# Nanobody mutations at the interface with a YbhB/YbcL family protein

Target, a YbhB/YbcL family Raf kinase inhibitor-like protein: MKLMSKNFADKGSIPSEFTCDGKNVSPHLVWENVPEGTKSFALTVTDPDAVGGWNHWLLYDIPKNVKEIEKNRKPAEALEVENDFGKKVYGGPCPPSGTHRYFFTVYALDVEHLEGVNKRNFLDRVEEHTIEKAEIIGLYKRRR

Starting nanobody, numbered sequentially along the chain: EVQLVESGGGLVQAGGSLRLSCVASGITLGNGLTAWYRQPPGNERDWVATIYRDSPEYADSVKGRFTVSRDNAKNTLYLQMNSLEPEDTATYYCWDYSEEIWGQGTLVTVSS

In silico complex, binder last:
Amino acid sequence: MKLMSKNFADKGSIPSEFTCDGKNVSPHLVWENVPEGTKSFALTVTDPDAVGGWNHWLLYDIPKNVKEIEKNRKPAEALEVENDFGKKVYGGPCPPSGTHRYFFTVYALDVEHLEGVNKRNFLDRVEEHTIEKAEIIGLYKRRR
Amino acid sequence: EVQLVESGGGLVQAGGSLRLSCVASGITLGNGLTAWYRQPPGNERDWVATIYRDSPEYADSVKGRFTVSRDNAKNTLYLQMNSLEPEDTATYYCWDYSEEIWGQGTLVTVSS
């Protein structure tokens, strides 16, 4: 499985449009080479360079026929978990200092739906059902 | 061997135009995800434009001035740059998302 974005290269800089310094909208994402047995996807955007880690976007129940997310969109049937900004939406990079790494990860899941998920158990529940995952890393440093 | 080779850079006055080419060898660009990036002197590499399945997308700073296109018969990605500004001065690179390779770059200098 391979994850890509129209808007940034793996290990490349995230344009300010997708960050707190700009429009703060989600970037385009597309994935390919989906393994057999996939019944849904989950997707995360995380910053491990923040103290204690920081969740920027947590999606699940993405239908198995969805392999692309347009800029500033969410798949209609997908559900969101509250991020570390306290919101059930994408929150873009906003590092307090330095350059942070932002991990965009898609997970191919062996279930159609994740049950009983919340902010505390989400990543463990996703991992329990993951057949395969793919990631790209975006870099961002505040413009100011 | 897999290569991307950019060309068409040079010195141009503000308001001018250039057309960049990126010729791929060892891979077929096809309907795949390929893009133009640029690195201004002393700065990081910035996204410029992407094409995927003939659907282009542009960074806000170049929208309306630049056009990305692909000629699959020539296995070539193009960037038409119009109304050039001094801020467009950079080394321009093409990027293939599938092979995760960069070209060598072509320098564009826009003088006022």

All structures and binding outcomes described here were predicted by computation, not measured.

## CDR3 and the target's N-terminal segment

Design 1 carried Tyr97Met + Ser98Asp. The nanobody's Tyr97 had packed against target Met4, Ser5 and Phe8 and hydrogen-bonded to the Ser5 backbone, while Ser98 grazed Lys2 and Met4. The design ranked level with the starting sequence, which remained the parent. Met97 touched only Met4, Asp98 brushed Lys2, and nanobody Glu100 lost both a salt bridge to target Lys2 and its proximity to the like-charged Asp10. Either the tyrosine's contacts mattered little or the changes offset one another.

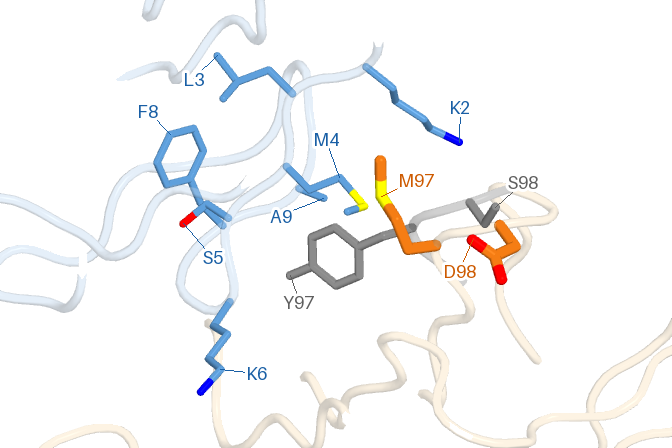
Tyr97Met + Ser98Asp near target Lys2, Met4, Ser5 and Phe8, with old side chains in gray, new ones in orange and target residues in blue. Dashes in these pictures mark polar contacts in a single prediction; the text follows the consensus of the predictions, so the two can differ.

## CDR2 around target Lys6 and Asn7

In design 2, Tyr52His replaced a ring that lay against target Lys6 and Val30. It ranked worse and was dropped. His52 kept only marginal contact with Lys6, suggesting that a smaller, more polar ring covered this partly aliphatic surface poorly.

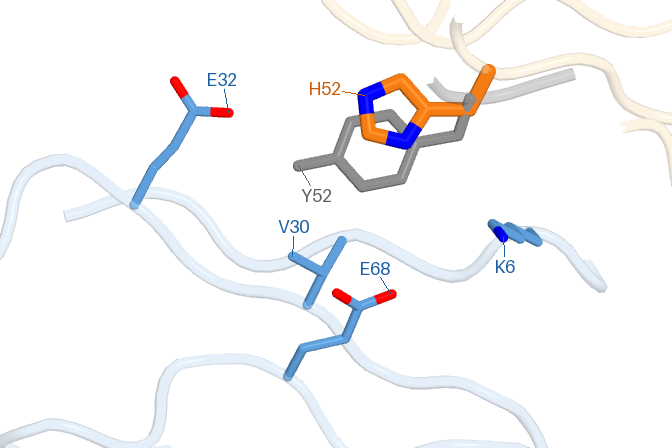
Tyr52His with target Lys6 and Val30.

Design 3 changed the same tyrosine in Tyr52Phe + Glu57Asp. Glu57 had packed on target Lys6, hydrogen-bonded to Asn7 and formed a salt bridge with Lys71. The pair was predicted to strengthen binding greatly and became the parent sequence. Phe52 contacted Lys6, Val30 and Glu68, Asp57 kept both polar interactions without the Lys6 packing, and nanobody Arg53 gained a salt bridge to target Glu68. Losing a hydroxyl and shortening the acid may have let the loop sit better, but neither mutation was tested alone.

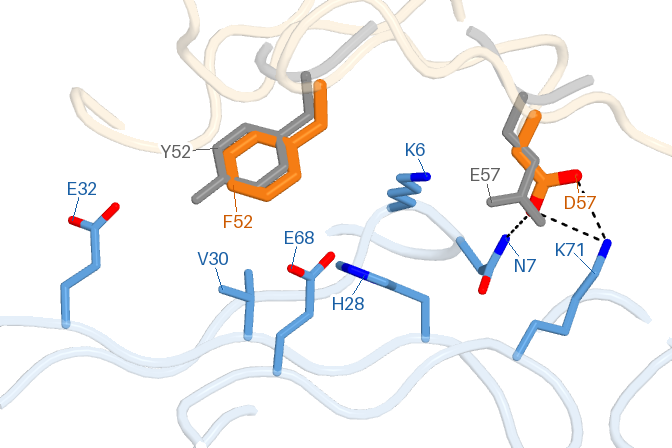
Tyr52Phe + Glu57Asp with target Lys6, Asn7, Val30, Glu68 and Lys71.

Phe52Leu + Asp57Arg + Glu100Asp, design 4, altered both new residues along with the glutamate that paired with target Lys2. It ranked far worse, had no reliable binding pose and was discarded. An arginine facing target Lys71 would turn attraction into repulsion, although the other mutations could have contributed.

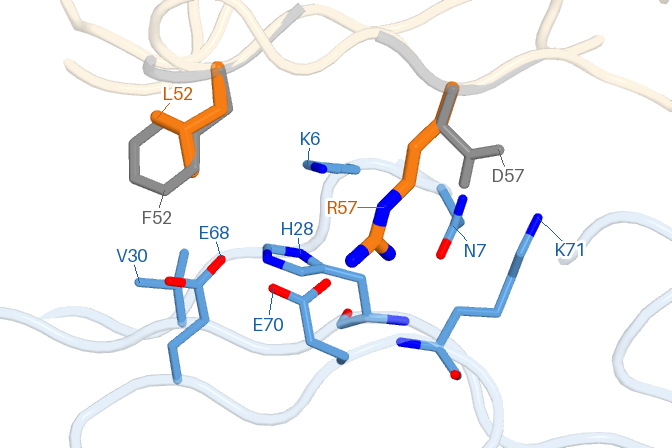
Asp57Arg and Phe52Leu overlaid on the parent pose, with target Lys6, Asn7, Val30 and Lys71.

Design 5 contained Thr50Glu alone, at a residue that packed on target Lys6 and hydrogen-bonded to its backbone. Predicted binding weakened sharply, and Thr50 was kept. The variant could not be placed on the target with confidence. Glutamate might seem suited to a lysine, but the threonine's polar partner was the main chain, where a longer, charged group probably fitted badly.

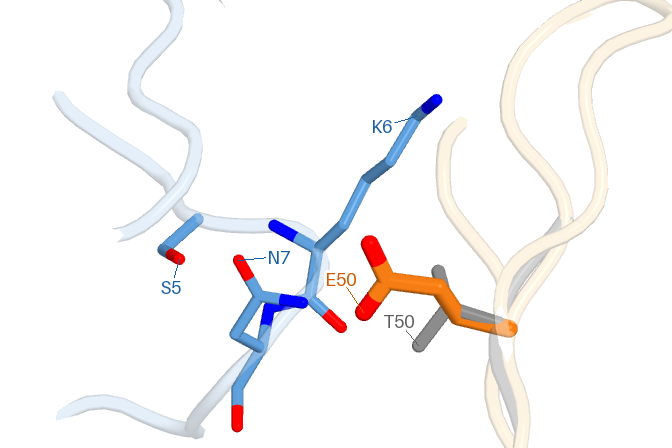
Thr50Glu overlaid on the parent pose, with target Ser5, Lys6 and Asn7.

## CDR1 and CDR3 beside target Lys2 to Phe8

Ser98Lys, in design 6, lengthened a side chain that only skimmed target Lys2 and Met4. The ranking was essentially unchanged, as was the parent sequence. Lys98 formed a salt bridge with target Glu32, but such a pair at the edge of an interface may gain little over contact with water.

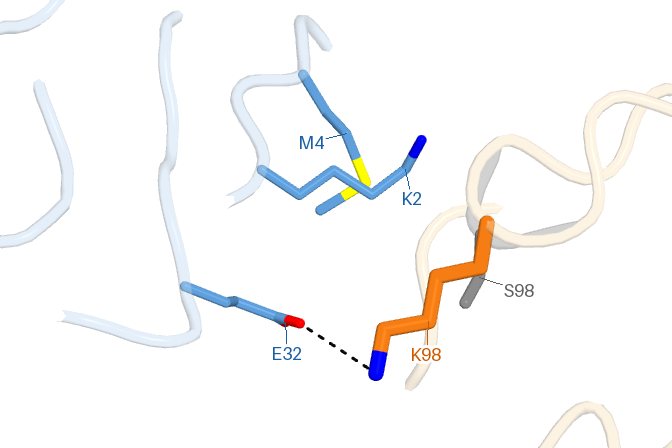
Ser98Lys with target Lys2, Met4 and Glu32.

Design 7 combined Leu33His + Asp57Glu + Tyr97Val. Leu33 had rested on target Met4, Ser5 and Lys6, and Asp57 engaged Asn7 and Lys71. Tyr97 packed on Met4, Ser5 and Phe8, with hydrogen bonds to the Ser5 and Lys6 backbone. This combination ranked far worse and was not retained. No dependable pose emerged. A polar histidine may have disturbed the packing at 33, and glutamate reversed half of design 3, but the effects could not be separated.

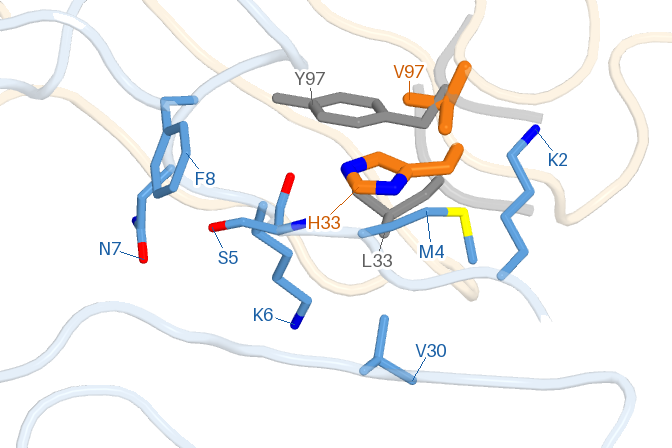
Tyr97Val and Leu33His with target Met4, Ser5, Lys6 and Phe8.

Design 8 introduced Leu33Met + Ser98Lys + Glu100Gln, changing the leucine over target Met4 to Lys6, the peripheral serine, and the glutamate near Lys2 and Asp10. It ranked better, and all three mutations entered the parent sequence. Met33 preserved the leucine's contacts, and Lys98 hydrogen-bonded through its backbone to target Lys2. Gln100 gave up the salt bridge but also removed a negative charge beside target Asp10, while nanobody Tyr97 stopped packing on Ser5. Since Ser98Lys alone had been neutral, flexible packing at 33 or relief of repulsion at 100 may have helped.

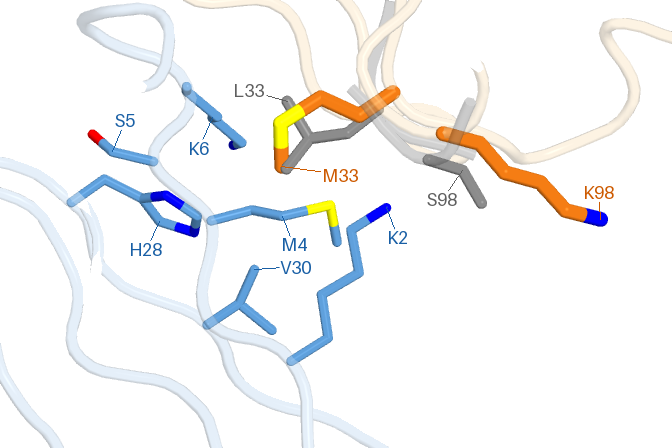
Leu33Met and Ser98Lys with target Lys2, Met4, Ser5 and Lys6.

## Contacts across CDR2 and CDR3

Design 9 was Thr50Trp + Arg53Val + Tyr97Ser. Thr50 had held the target's Lys6 backbone, and Arg53 paired with Glu68. Tyr97 packed on Phe8 and hydrogen-bonded to the Ser5 and Lys6 backbone, while its own backbone bonded to Lys2. A large loss of binding was predicted, so the parent stood. With no trustworthy pose, crowding by tryptophan and loss of the arginine's salt bridge were both plausible causes.

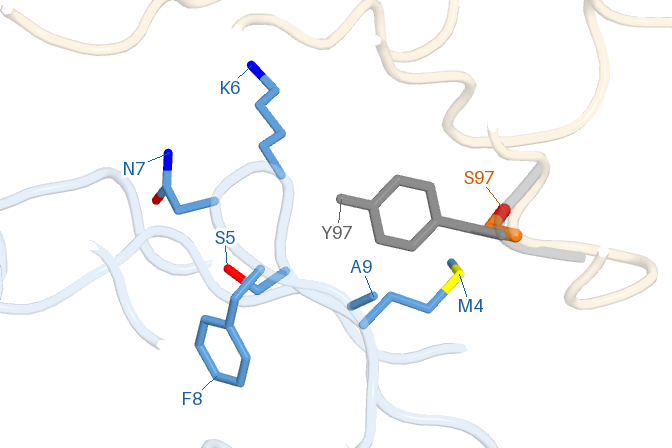
Tyr97Ser overlaid on the parent pose, with target Met4, Ser5, Lys6 and Phe8.

In design 10, Asp57Phe + Tyr97Pro replaced the acid facing target Asn7 and Lys71 and the tyrosine whose backbone bonded to Lys2. It ranked far below the parent sequence and was set aside. Its pose was uncertain. Phenylalanine cannot form the aspartate's polar bonds, and proline restricts the backbone and lacks an amide hydrogen, so either could have been responsible.

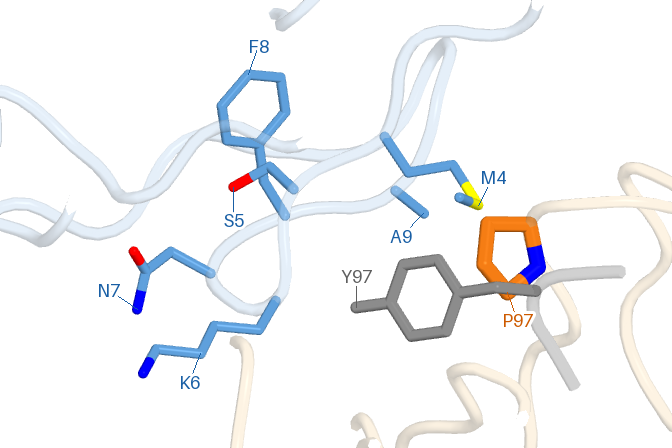
Tyr97Pro with target Met4, Ser5, Lys6 and Phe8.

Design 11 exchanged only the aspartate that met target Asn7 and Lys71, through Asp57Leu. This was predicted to weaken binding severely, and Asp57 stayed. No credible complex was obtained. Leucine resembles aspartate in shape, so the loss pointed to a need for charge and hydrogen bonding here. Loss of the acid could also have accounted for designs 4 and 10.

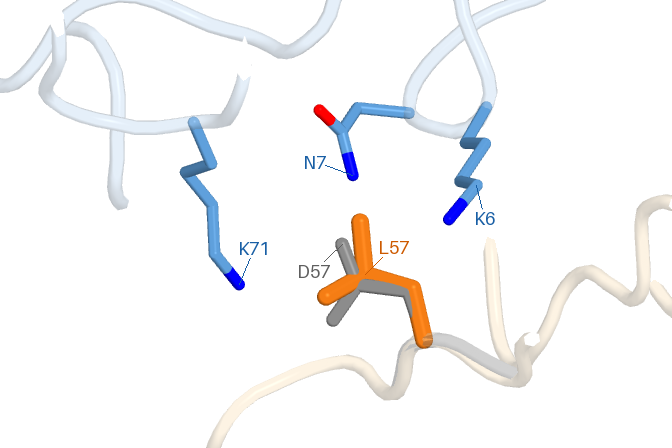
Asp57Leu overlaid on the parent pose, with target Lys6, Asn7 and Lys71.

Tyr58Phe + Tyr97Met made up design 12. Tyr58 had lain just within reach of target Lys71, while Tyr97 contacted Lys2, Ser5, Lys6 and Phe8. The variant ranked alongside the parent sequence and was not adopted. Phe58 lightly touched target Glu17 and Lys71, and Met97 packed only on Met4. As in design 1, the ring at 97 appeared dispensable despite its contacts.

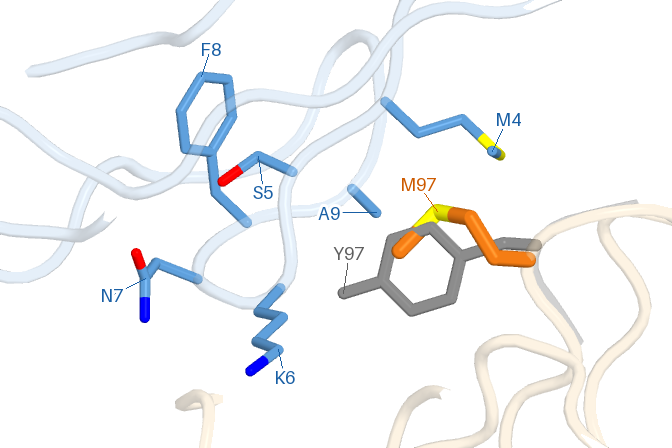
Tyr97Met with target Met4, Ser5, Lys6 and Phe8.

Design 13, Ser55Ala + Asp57Thr + Tyr97Trp, changed a serine hydrogen-bonded to target Lys6, the aspartate paired with Lys71, and the tyrosine against Phe8. It ranked much worse and was not carried forward. The pose was again unreliable. Removing the charge at 57 may have been enough, leaving the effects of the alanine and tryptophan unresolved.

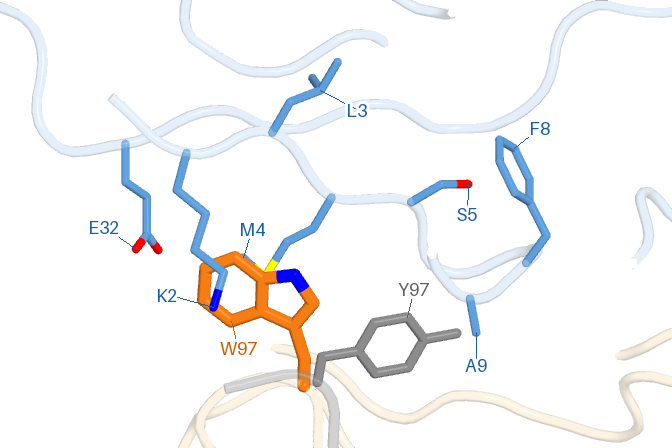
Tyr97Trp overlaid on the parent pose, with target Lys2, Met4, Ser5 and Phe8.

Tyr97Ala alone, in design 14, removed the side chain that packed on target Phe8 and bonded to the Ser5 and Lys6 backbone. Binding was predicted to strengthen, and this became the parent sequence. Ala97 retained the backbone hydrogen bond to target Lys2 and packed on Met4, while nanobody Trp102 gained contact with target Ala9. The small side chain may have let CDR3 and the adjoining framework settle against the target.

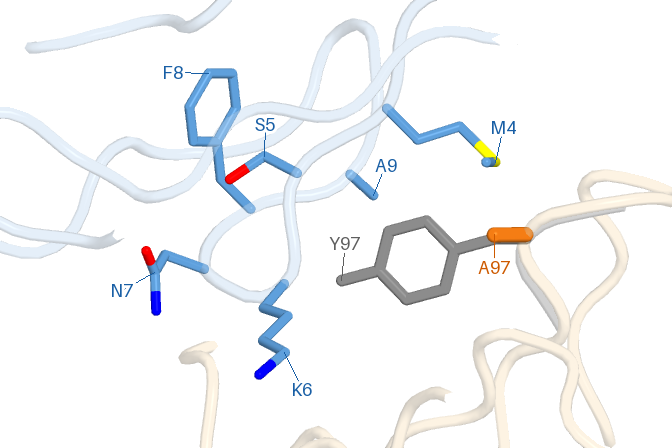
Tyr97Ala with target Met4, Ser5, Phe8 and Ala9.

Design 15 applied Phe52Met to the ring resting on target Lys6 and Val30. The ranking hardly moved, and Phe52 was retained. Met52 packed on Lys6 only, which suggested that nonpolar cover of this lysine mattered more than aromaticity or contact with Val30.

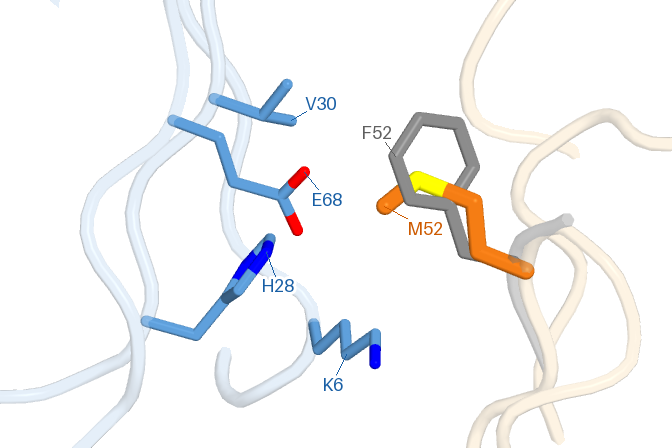
Phe52Met with target Lys6 and Val30.

## The assembled interface

Design 14, carrying Leu33Met + Tyr52Phe + Glu57Asp + Tyr97Ala + Ser98Lys + Glu100Gln, was the best overall. It ranked far better than the starting nanobody and had a confidently predicted interface.

Its sequence: EVQLVESGGGLVQAGGSLRLSCVASGITLGNGMTAWYRQPPGNERDWVATIFRDSPDYADSVKGRFTVSRDNAKNTLYLQMNSLEPEDTATYYCWDAKEQIWGQGTLVTVSS

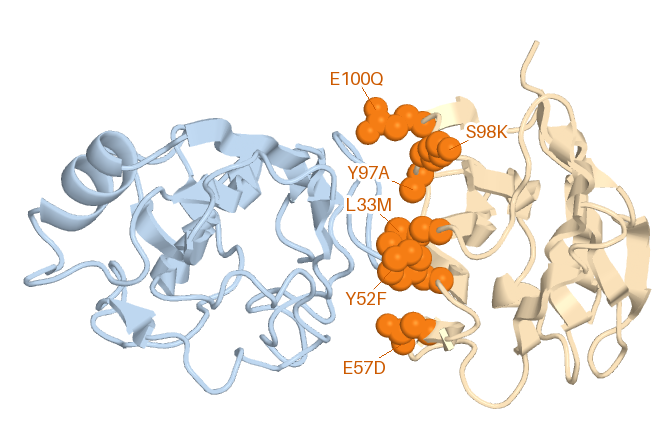
The whole final complex, with the target in pale blue, the nanobody in pale orange and side chains that differ from the start as orange spheres.

The predictions favored a binder centered on target Lys6, which was surrounded by nanobody Met33, Trp47, Thr50, Phe52 and Ser55. They preferred a small hydrogen-bonding residue at 50, a sizeable nonpolar one at 52, and aspartate at 57 to meet target Asn7 and Lys71. Methionine at 33 and arginine at 53, opposite target Glu68, accompanied gains but were never isolated. Framework residues Tyr37, Glu44, Asp60, Trp95 and Trp102, with Trp95 at the base of CDR3, extended the interface over target Phe8, Ala9, Ser13 and Lys23, although none was varied.

Beside target Lys2 and Met4, the predictions favored alanine at 97 with backbone hydrogen bonding, and accepted lysine at 98 and glutamine at 100. The clearest changes to avoid were glutamate at 50, histidine at 52 and loss of the acid at 57. Contacts alone were a poor guide, since a new salt bridge at 98 left the ranking unchanged whereas removing the well-connected tyrosine at 97 improved it.